Target, a DUF7435 domain-containing protein from Fromanvirus (possibly a single domain of it): MSAMSRIATTLELDWHEQEDGYYHRSGKWALVWPQVGEDLGLFFNPTRAENGWIFQRRTDLISAVDYVERIER

Starting antibody Fv, its heavy (H:) and light (L:) chains each numbered sequentially: VH: EVQLVESGGGVVQPGRSLRLSCAASGFTFSDYNMHWVRQAPGKGLEWVAVIWNSGRFKYYADSVKGRFTISRDNSKSTLYLQMNNLRAEDTAVYYCARPHHPQKWDTGSYGSGLAYWGQGTLVTVSS VL: QSVLTQPPSVSAAPGQKVTISCSGSSSITDDDVISWYQQLPGTAPKLLIYDNDERPSGIPDRFSGSKSGTSATLGITGLQTGDEADYYCGTWDISQQAGVFGGGTKLTVL

All effects on binding are predicted from computed structures, and none has been tested experimentally.

## Design 1

H:Asp31 lies in CDR-H1 of the starting antibody, which has no reliable pose on the target. Does H:Asp31→Tyr hurt binding?

Prediction: No, it helps. The tyrosine rests against Gln35 in a target loop (target residues carry no prefix). Shedding a negative charge may suit this rather acidic target. This becomes the working design.

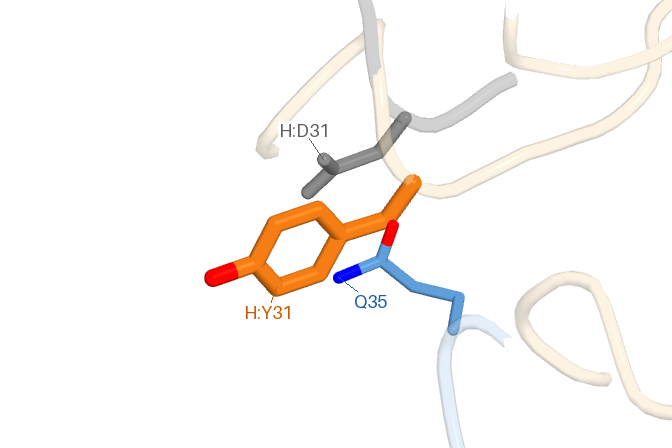
H:Asp31→Tyr beside target Gln35, with the old side chain gray, the new one orange and the target blue. Dashes in these pictures mark polar contacts in a single prediction; some don't hold up in repeat predictions, and the text doesn't count them.

## Design 2

H:Phe57, in CDR-H2, packs against Val32, Phe43 and Trp53. Does H:Phe57→Met compromise recognition of the target?

Prediction: Yes, recognition is compromised, and the model no longer settles on a pose. A flexible methionine probably cannot replace a flat ring on this hydrophobic patch. H:Phe57 stays.

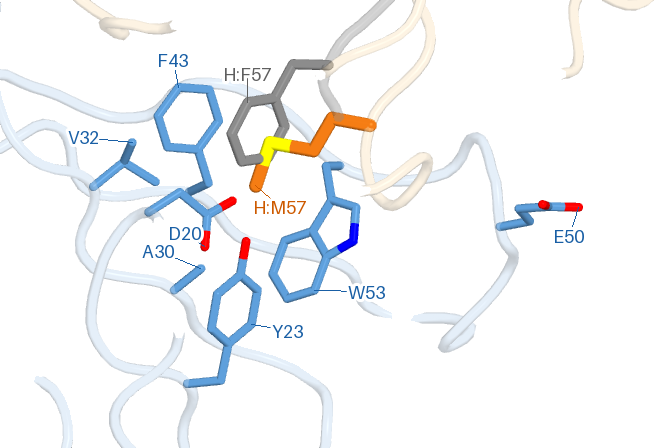
H:Phe57→Met amid target residues including Val32, Phe43 and Trp53.

## Design 3

H:Trp52, also in CDR-H2, makes no consistent contact with the target. Is it true that H:Trp52→Met would leave binding unaffected?

Prediction: No, binding would rise. The methionine only grazes Phe43, while H:Ser54 comes to rest on Asp20. H:Asn53 loses its hydrogen bond to Gln35, and L:Ile94 and L:Gln97 leave Phe55. These contacts do not clearly explain the gain, though removing bulk may let the loop settle. The mutation is kept.

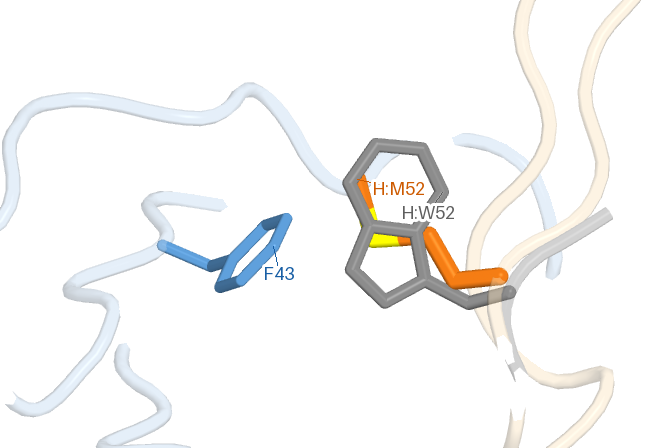
H:Trp52→Met beside target Phe43.

## Design 4

H:Thr107, in CDR-H3, has no lasting hold on the target. Does H:Thr107→Pro hurt binding?

Prediction: No, it helps greatly. Proline packs against Phe43 and Phe55, both on target strands. H:Phe57 also reaches Tyr23 and Ala30, and H:Tyr59 meets Trp53, although H:Arg56 leaves Tyr23 and H:Trp105 loses a hydrogen bond to the Val32 backbone. Proline's nonpolar ring probably suits the aromatic pair and may stiffen the loop. It joins the working design.

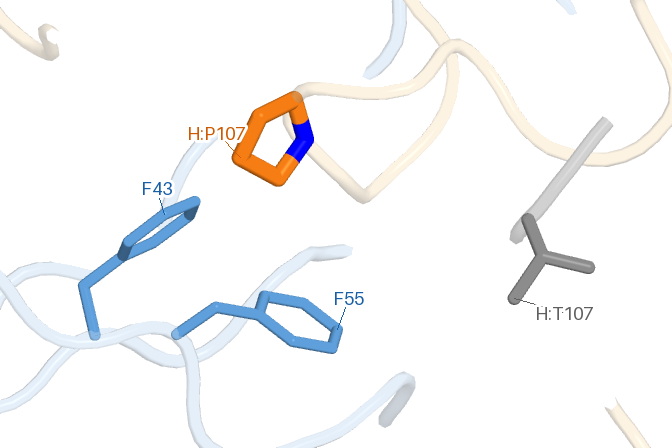
H:Thr107→Pro with target Phe43 and Phe55, the old binder overlaid on the new pose.

## Design 5

L:Gln97, in CDR-L3, now lies against Ile54 and Phe55 and hydrogen-bonds to the Phe55 backbone. Does L:Gln97→Leu compromise recognition?

Prediction: Yes, recognition suffers. Leucine still touches Phe55 but loses Ile54 and the hydrogen bond. The exposed backbone of this strand seems to need a polar partner, so glutamine stays.

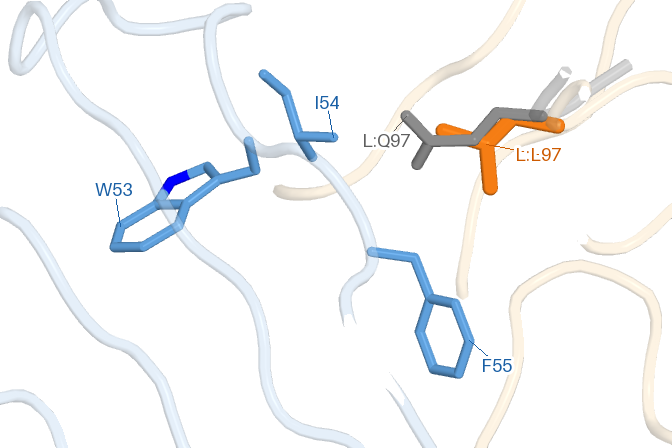
L:Gln97→Leu near target Trp53, Ile54 and Phe55.

## Design 6

H:Ser54 touches and hydrogen-bonds to Asp20, and H:Phe57 covers Tyr23, Ala30, Val32, Phe43 and Trp53. Is it true that H:Ser54→Asn together with H:Phe57→Leu would leave binding unaffected?

Prediction: No, binding would drop sharply. Asparagine preserves the Asp20 contacts, but leucine reaches only Phe43 and Trp53, and H:Arg56 loses its salt bridge to Glu19. The reduced packing is a plausible cause, echoing design 2, but the two effects cannot be separated. Neither mutation is kept.

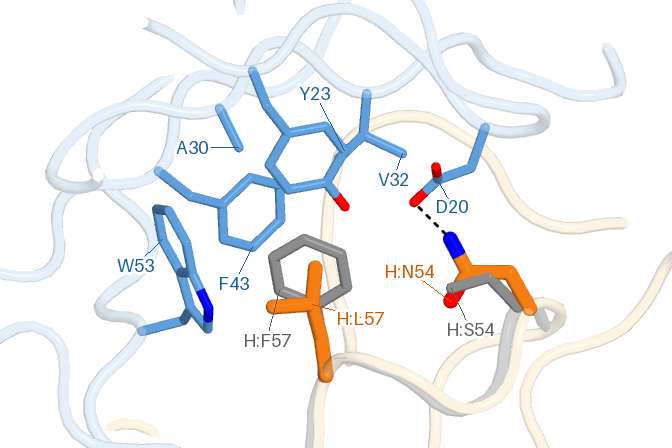
H:Ser54→Asn and H:Phe57→Leu with target Asp20, Tyr23, Ala30, Val32, Phe43 and Trp53.

## Design 7

H:Tyr31 rests on Gln35. Does H:Tyr31→Lys hurt binding?

Prediction: No, binding is essentially unchanged. Lysine also lies against Gln35, and the loss of a backbone hydrogen bond between H:Gln103 and Val36 has little apparent cost. A ring seems unnecessary here. The working design retains tyrosine.

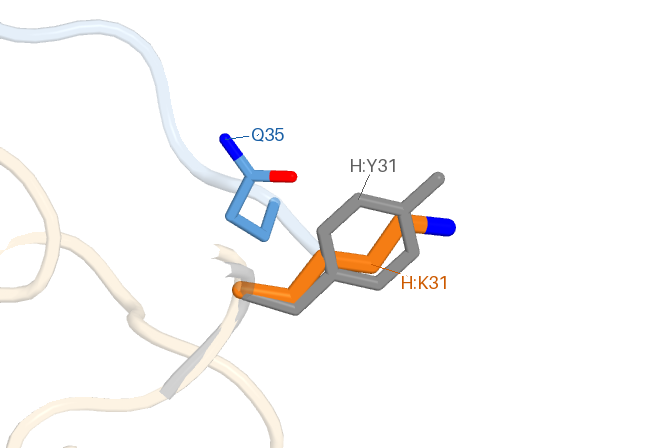
H:Tyr31→Lys beside target Gln35.

## Design 8

In CDR-H2, H:Arg56 forms salt bridges with Glu19 and Asp20, while H:Tyr59 touches Trp53 and hydrogen-bonds to its backbone. Does combining H:Arg56→Trp with H:Tyr59→Trp compromise recognition?

Prediction: Yes, severely. H:Trp56 merely brushes Asp20, Tyr23, Glu50 and Trp53. H:Trp59 keeps the Trp53 contacts and adds Phe43, and H:Lys58 gains a salt bridge to Glu50. Losing the positive charge at the Glu19–Asp20 loop is the likelier cause, though neither mutation is tested alone. Both are dropped.

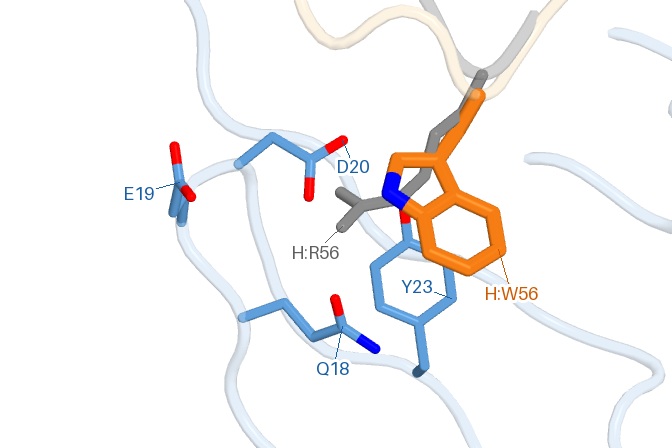
H:Arg56→Trp near target Gln18, Glu19, Asp20 and Tyr23.

## Design 9

H:Tyr31 packs against Gln35, which H:Asn53 in CDR-H2 only skims. Is it true that H:Tyr31→Leu plus H:Asn53→Tyr would leave binding unaffected?

Prediction: No, binding would rise. Leucine maintains the Gln35 contact. The new tyrosine packs against Asp20, Val32 and Gln35, and hydrogen-bonds to Gln35 and to the backbones of Asp20 and Trp33. Its long, polar-tipped ring links two target loops, which could explain the gain, although the result belongs to the pair. Both enter the working design.

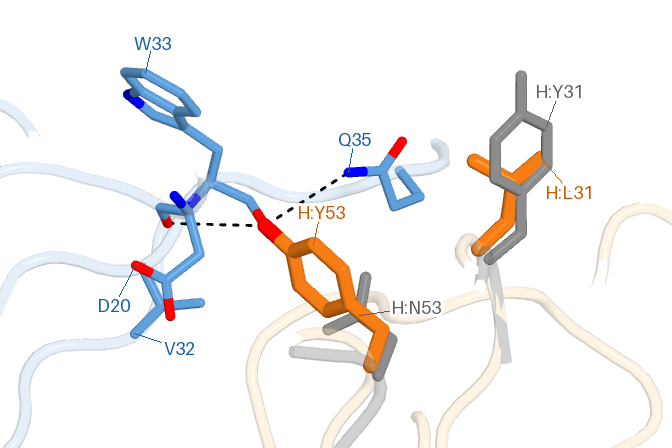
H:Asn53→Tyr and H:Tyr31→Leu with target Asp20, Val32, Trp33 and Gln35.

## Design 10

H:Tyr53 engages Asp20, Val32, Trp33 and Gln35, while L:Gln97 touches Ile54 and bonds to the Phe55 backbone. Does H:Tyr53→Asn with L:Gln97→Phe hurt binding?

Prediction: Yes, it hurts. Asparagine has only glancing contact with Asp20 and Gln35, and phenylalanine trades the backbone bond for packing on Phe43 and Phe55. Elsewhere, H:Met52 leaves Phe43, H:Asp106 leaves Phe55 and H:Gln103 loses its bond to Val36, while H:Arg56 gains Tyr23 and H:Trp105 gains Leu40. Both mutations remove hydrogen bonds, so either may contribute. Neither is kept.

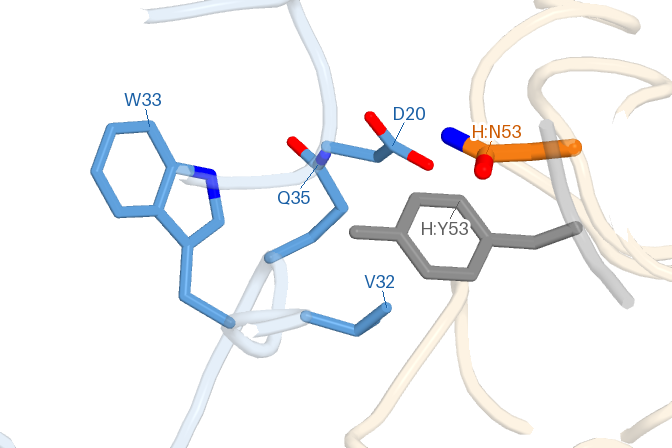
H:Tyr53→Asn with target Asp20, Val32, Trp33 and Gln35.

## Design 11

H:Tyr59 hydrogen-bonds to the Trp53 backbone, and H:Asp106 in CDR-H3 lies against Phe55. Does pairing H:Tyr59→Phe with H:Asp106→Glu compromise recognition?

Prediction: Yes, recognition weakens. Phenylalanine packs against Phe43 and Trp53 but has no hydroxyl for the bond, while glutamate still touches Phe55. H:Tyr53 loses its bond to Gln35, H:Pro102 leaves Gln35, and H:Arg56 stops packing on Gln18. This design alone cannot show which mutation is responsible, and both are set aside.

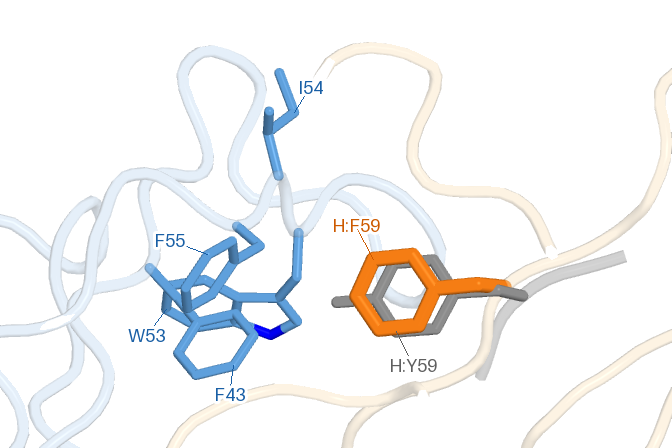
H:Tyr59→Phe near target Phe43, Trp53, Ile54 and Phe55.

## Design 12

H:Pro107 sits against Phe43 and Phe55. Is it true that H:Pro107→Asp would leave binding unaffected?

Prediction: No, binding would fall steeply. Aspartate finds no stable contact. H:Met52 leaves Phe43 and H:Tyr53 loses its bonds to Asp20 and Gln35, while H:Trp105 picks up Val32 and H:Arg56 picks up Tyr23. Like the original threonine, a polar aspartate appears poorly matched to the two phenylalanines. Proline stays.

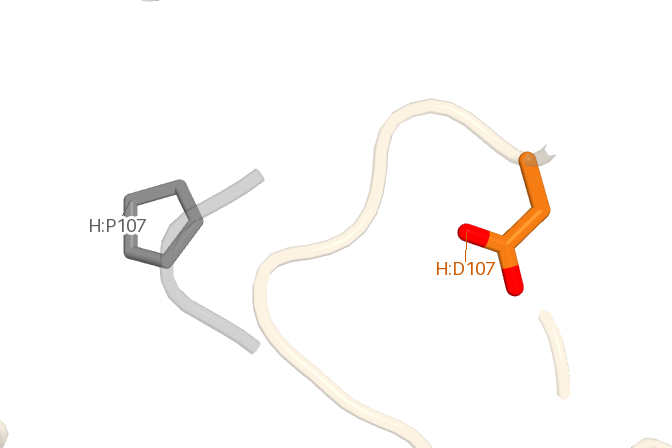
H:Pro107→Asp, the old binder overlaid on the new pose, with no target residue near enough to draw.

## Design 13

H:Leu31 touches Gln35. Does H:Leu31→Asn hurt binding?

Prediction: No, binding is about the same, and asparagine makes the same contact. Tyrosine, lysine, leucine and asparagine all reach Gln35, suggesting a tolerant position where the starting aspartate's charge may have been the obstacle. Leucine remains.

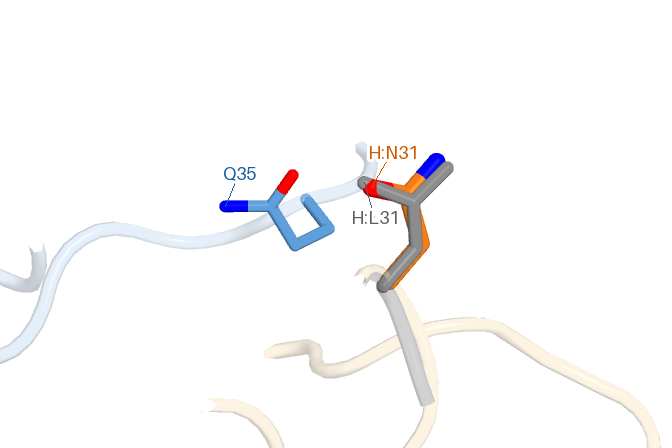
H:Leu31→Asn beside target Gln35.

## Design 14

H:Asp106 lies against Phe55, next to H:Pro107. Does H:Asp106→Glu on its own compromise recognition?

Prediction: Yes, badly. Glutamate still touches Phe55, so the contacts do not explain the loss. The shorter aspartate may help hold CDR-H3 in shape. This mutation could account for the decline in design 11, whose milder loss hints that H:Tyr59→Phe is not harmful in itself. Aspartate stays.

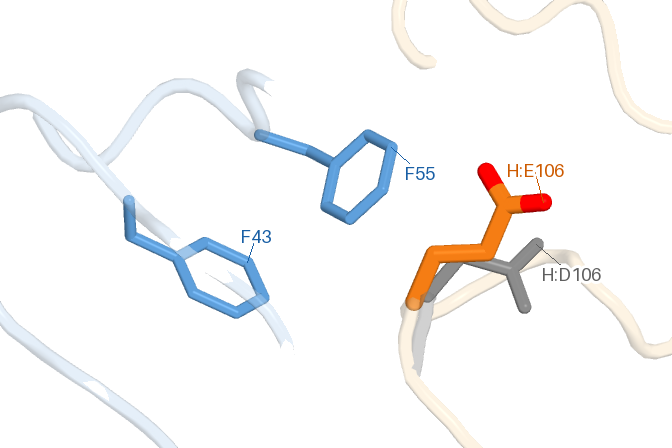
H:Asp106→Glu near target Phe43 and Phe55.

## Design 15

H:Ser54 rests against Asp20 and hydrogen-bonds to it. Is it true that H:Ser54→Asp would leave binding unaffected?

Prediction: No, binding would drop a long way, and no dependable pose remains. A negative charge facing Asp20, with Glu19 nearby, is probably repelled. Serine stays.

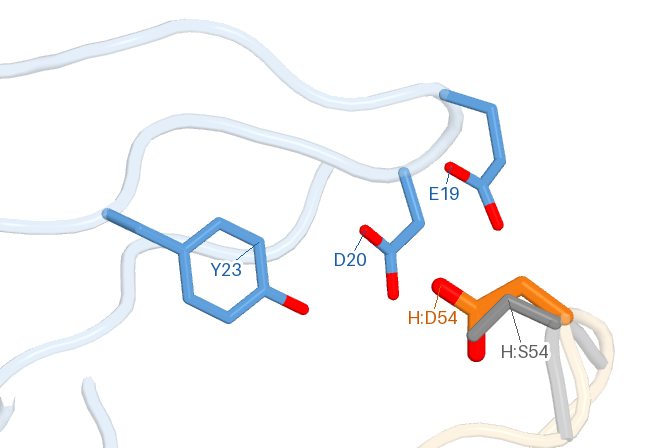
H:Ser54→Asp, overlaid on the working design's pose, with target Glu19, Asp20 and Tyr23.

## What the predictions favor

The best overall is design 9, which carries H:Asp31→Leu, H:Trp52→Met, H:Asn53→Tyr and H:Thr107→Pro. It has a confidently modeled interface and is predicted to bind far better than the starting antibody.

Final sequence: VH: EVQLVESGGGVVQPGRSLRLSCAASGFTFSLYNMHWVRQAPGKGLEWVAVIMYSGRFKYYADSVKGRFTISRDNSKSTLYLQMNNLRAEDTAVYYCARPHHPQKWDPGSYGSGLAYWGQGTLVTVSS VL: QSVLTQPPSVSAAPGQKVTISCSGSSSITDDDVISWYQQLPGTAPKLLIYDNDERPSGIPDRFSGSKSGTSATLGITGLQTGDEADYYCGTWDISQQAGVFGGGTKLTVL

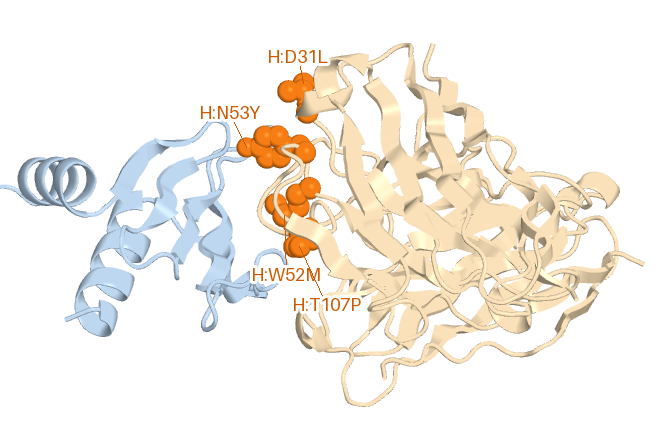
The final complex, with the target pale blue, the binder pale orange and side chains that differ from the start as orange spheres.

On the target's hydrophobic face, the predictions favor nonpolar rings: H:Pro107 against Phe43 and Phe55, and H:Phe57 across Tyr23, Ala30, Val32, Phe43 and Trp53. Beside them, methionine does better than bulky tryptophan at H:52, and H:106 prefers aspartate to the longer glutamate.

Around that face, they favor polar partners. The acidic Glu19–Asp20 loop is matched by positive H:Arg56 and small, neutral H:Ser54. H:Tyr53 links Asp20 to Trp33 and Gln35, the H:Gln103 backbone pairs with Gln35 and Val36, and L:Gln97 bonds to the Phe55 backbone. H:31 accepts varied side chains, and the best choice at H:59 remains unsettled.

The predictions argue against aspartate at H:31, H:54 or H:107, against giving up the ring at H:57, and against trading the hydrogen bond of L:Gln97, or probably the charge of H:Arg56, for hydrophobic bulk.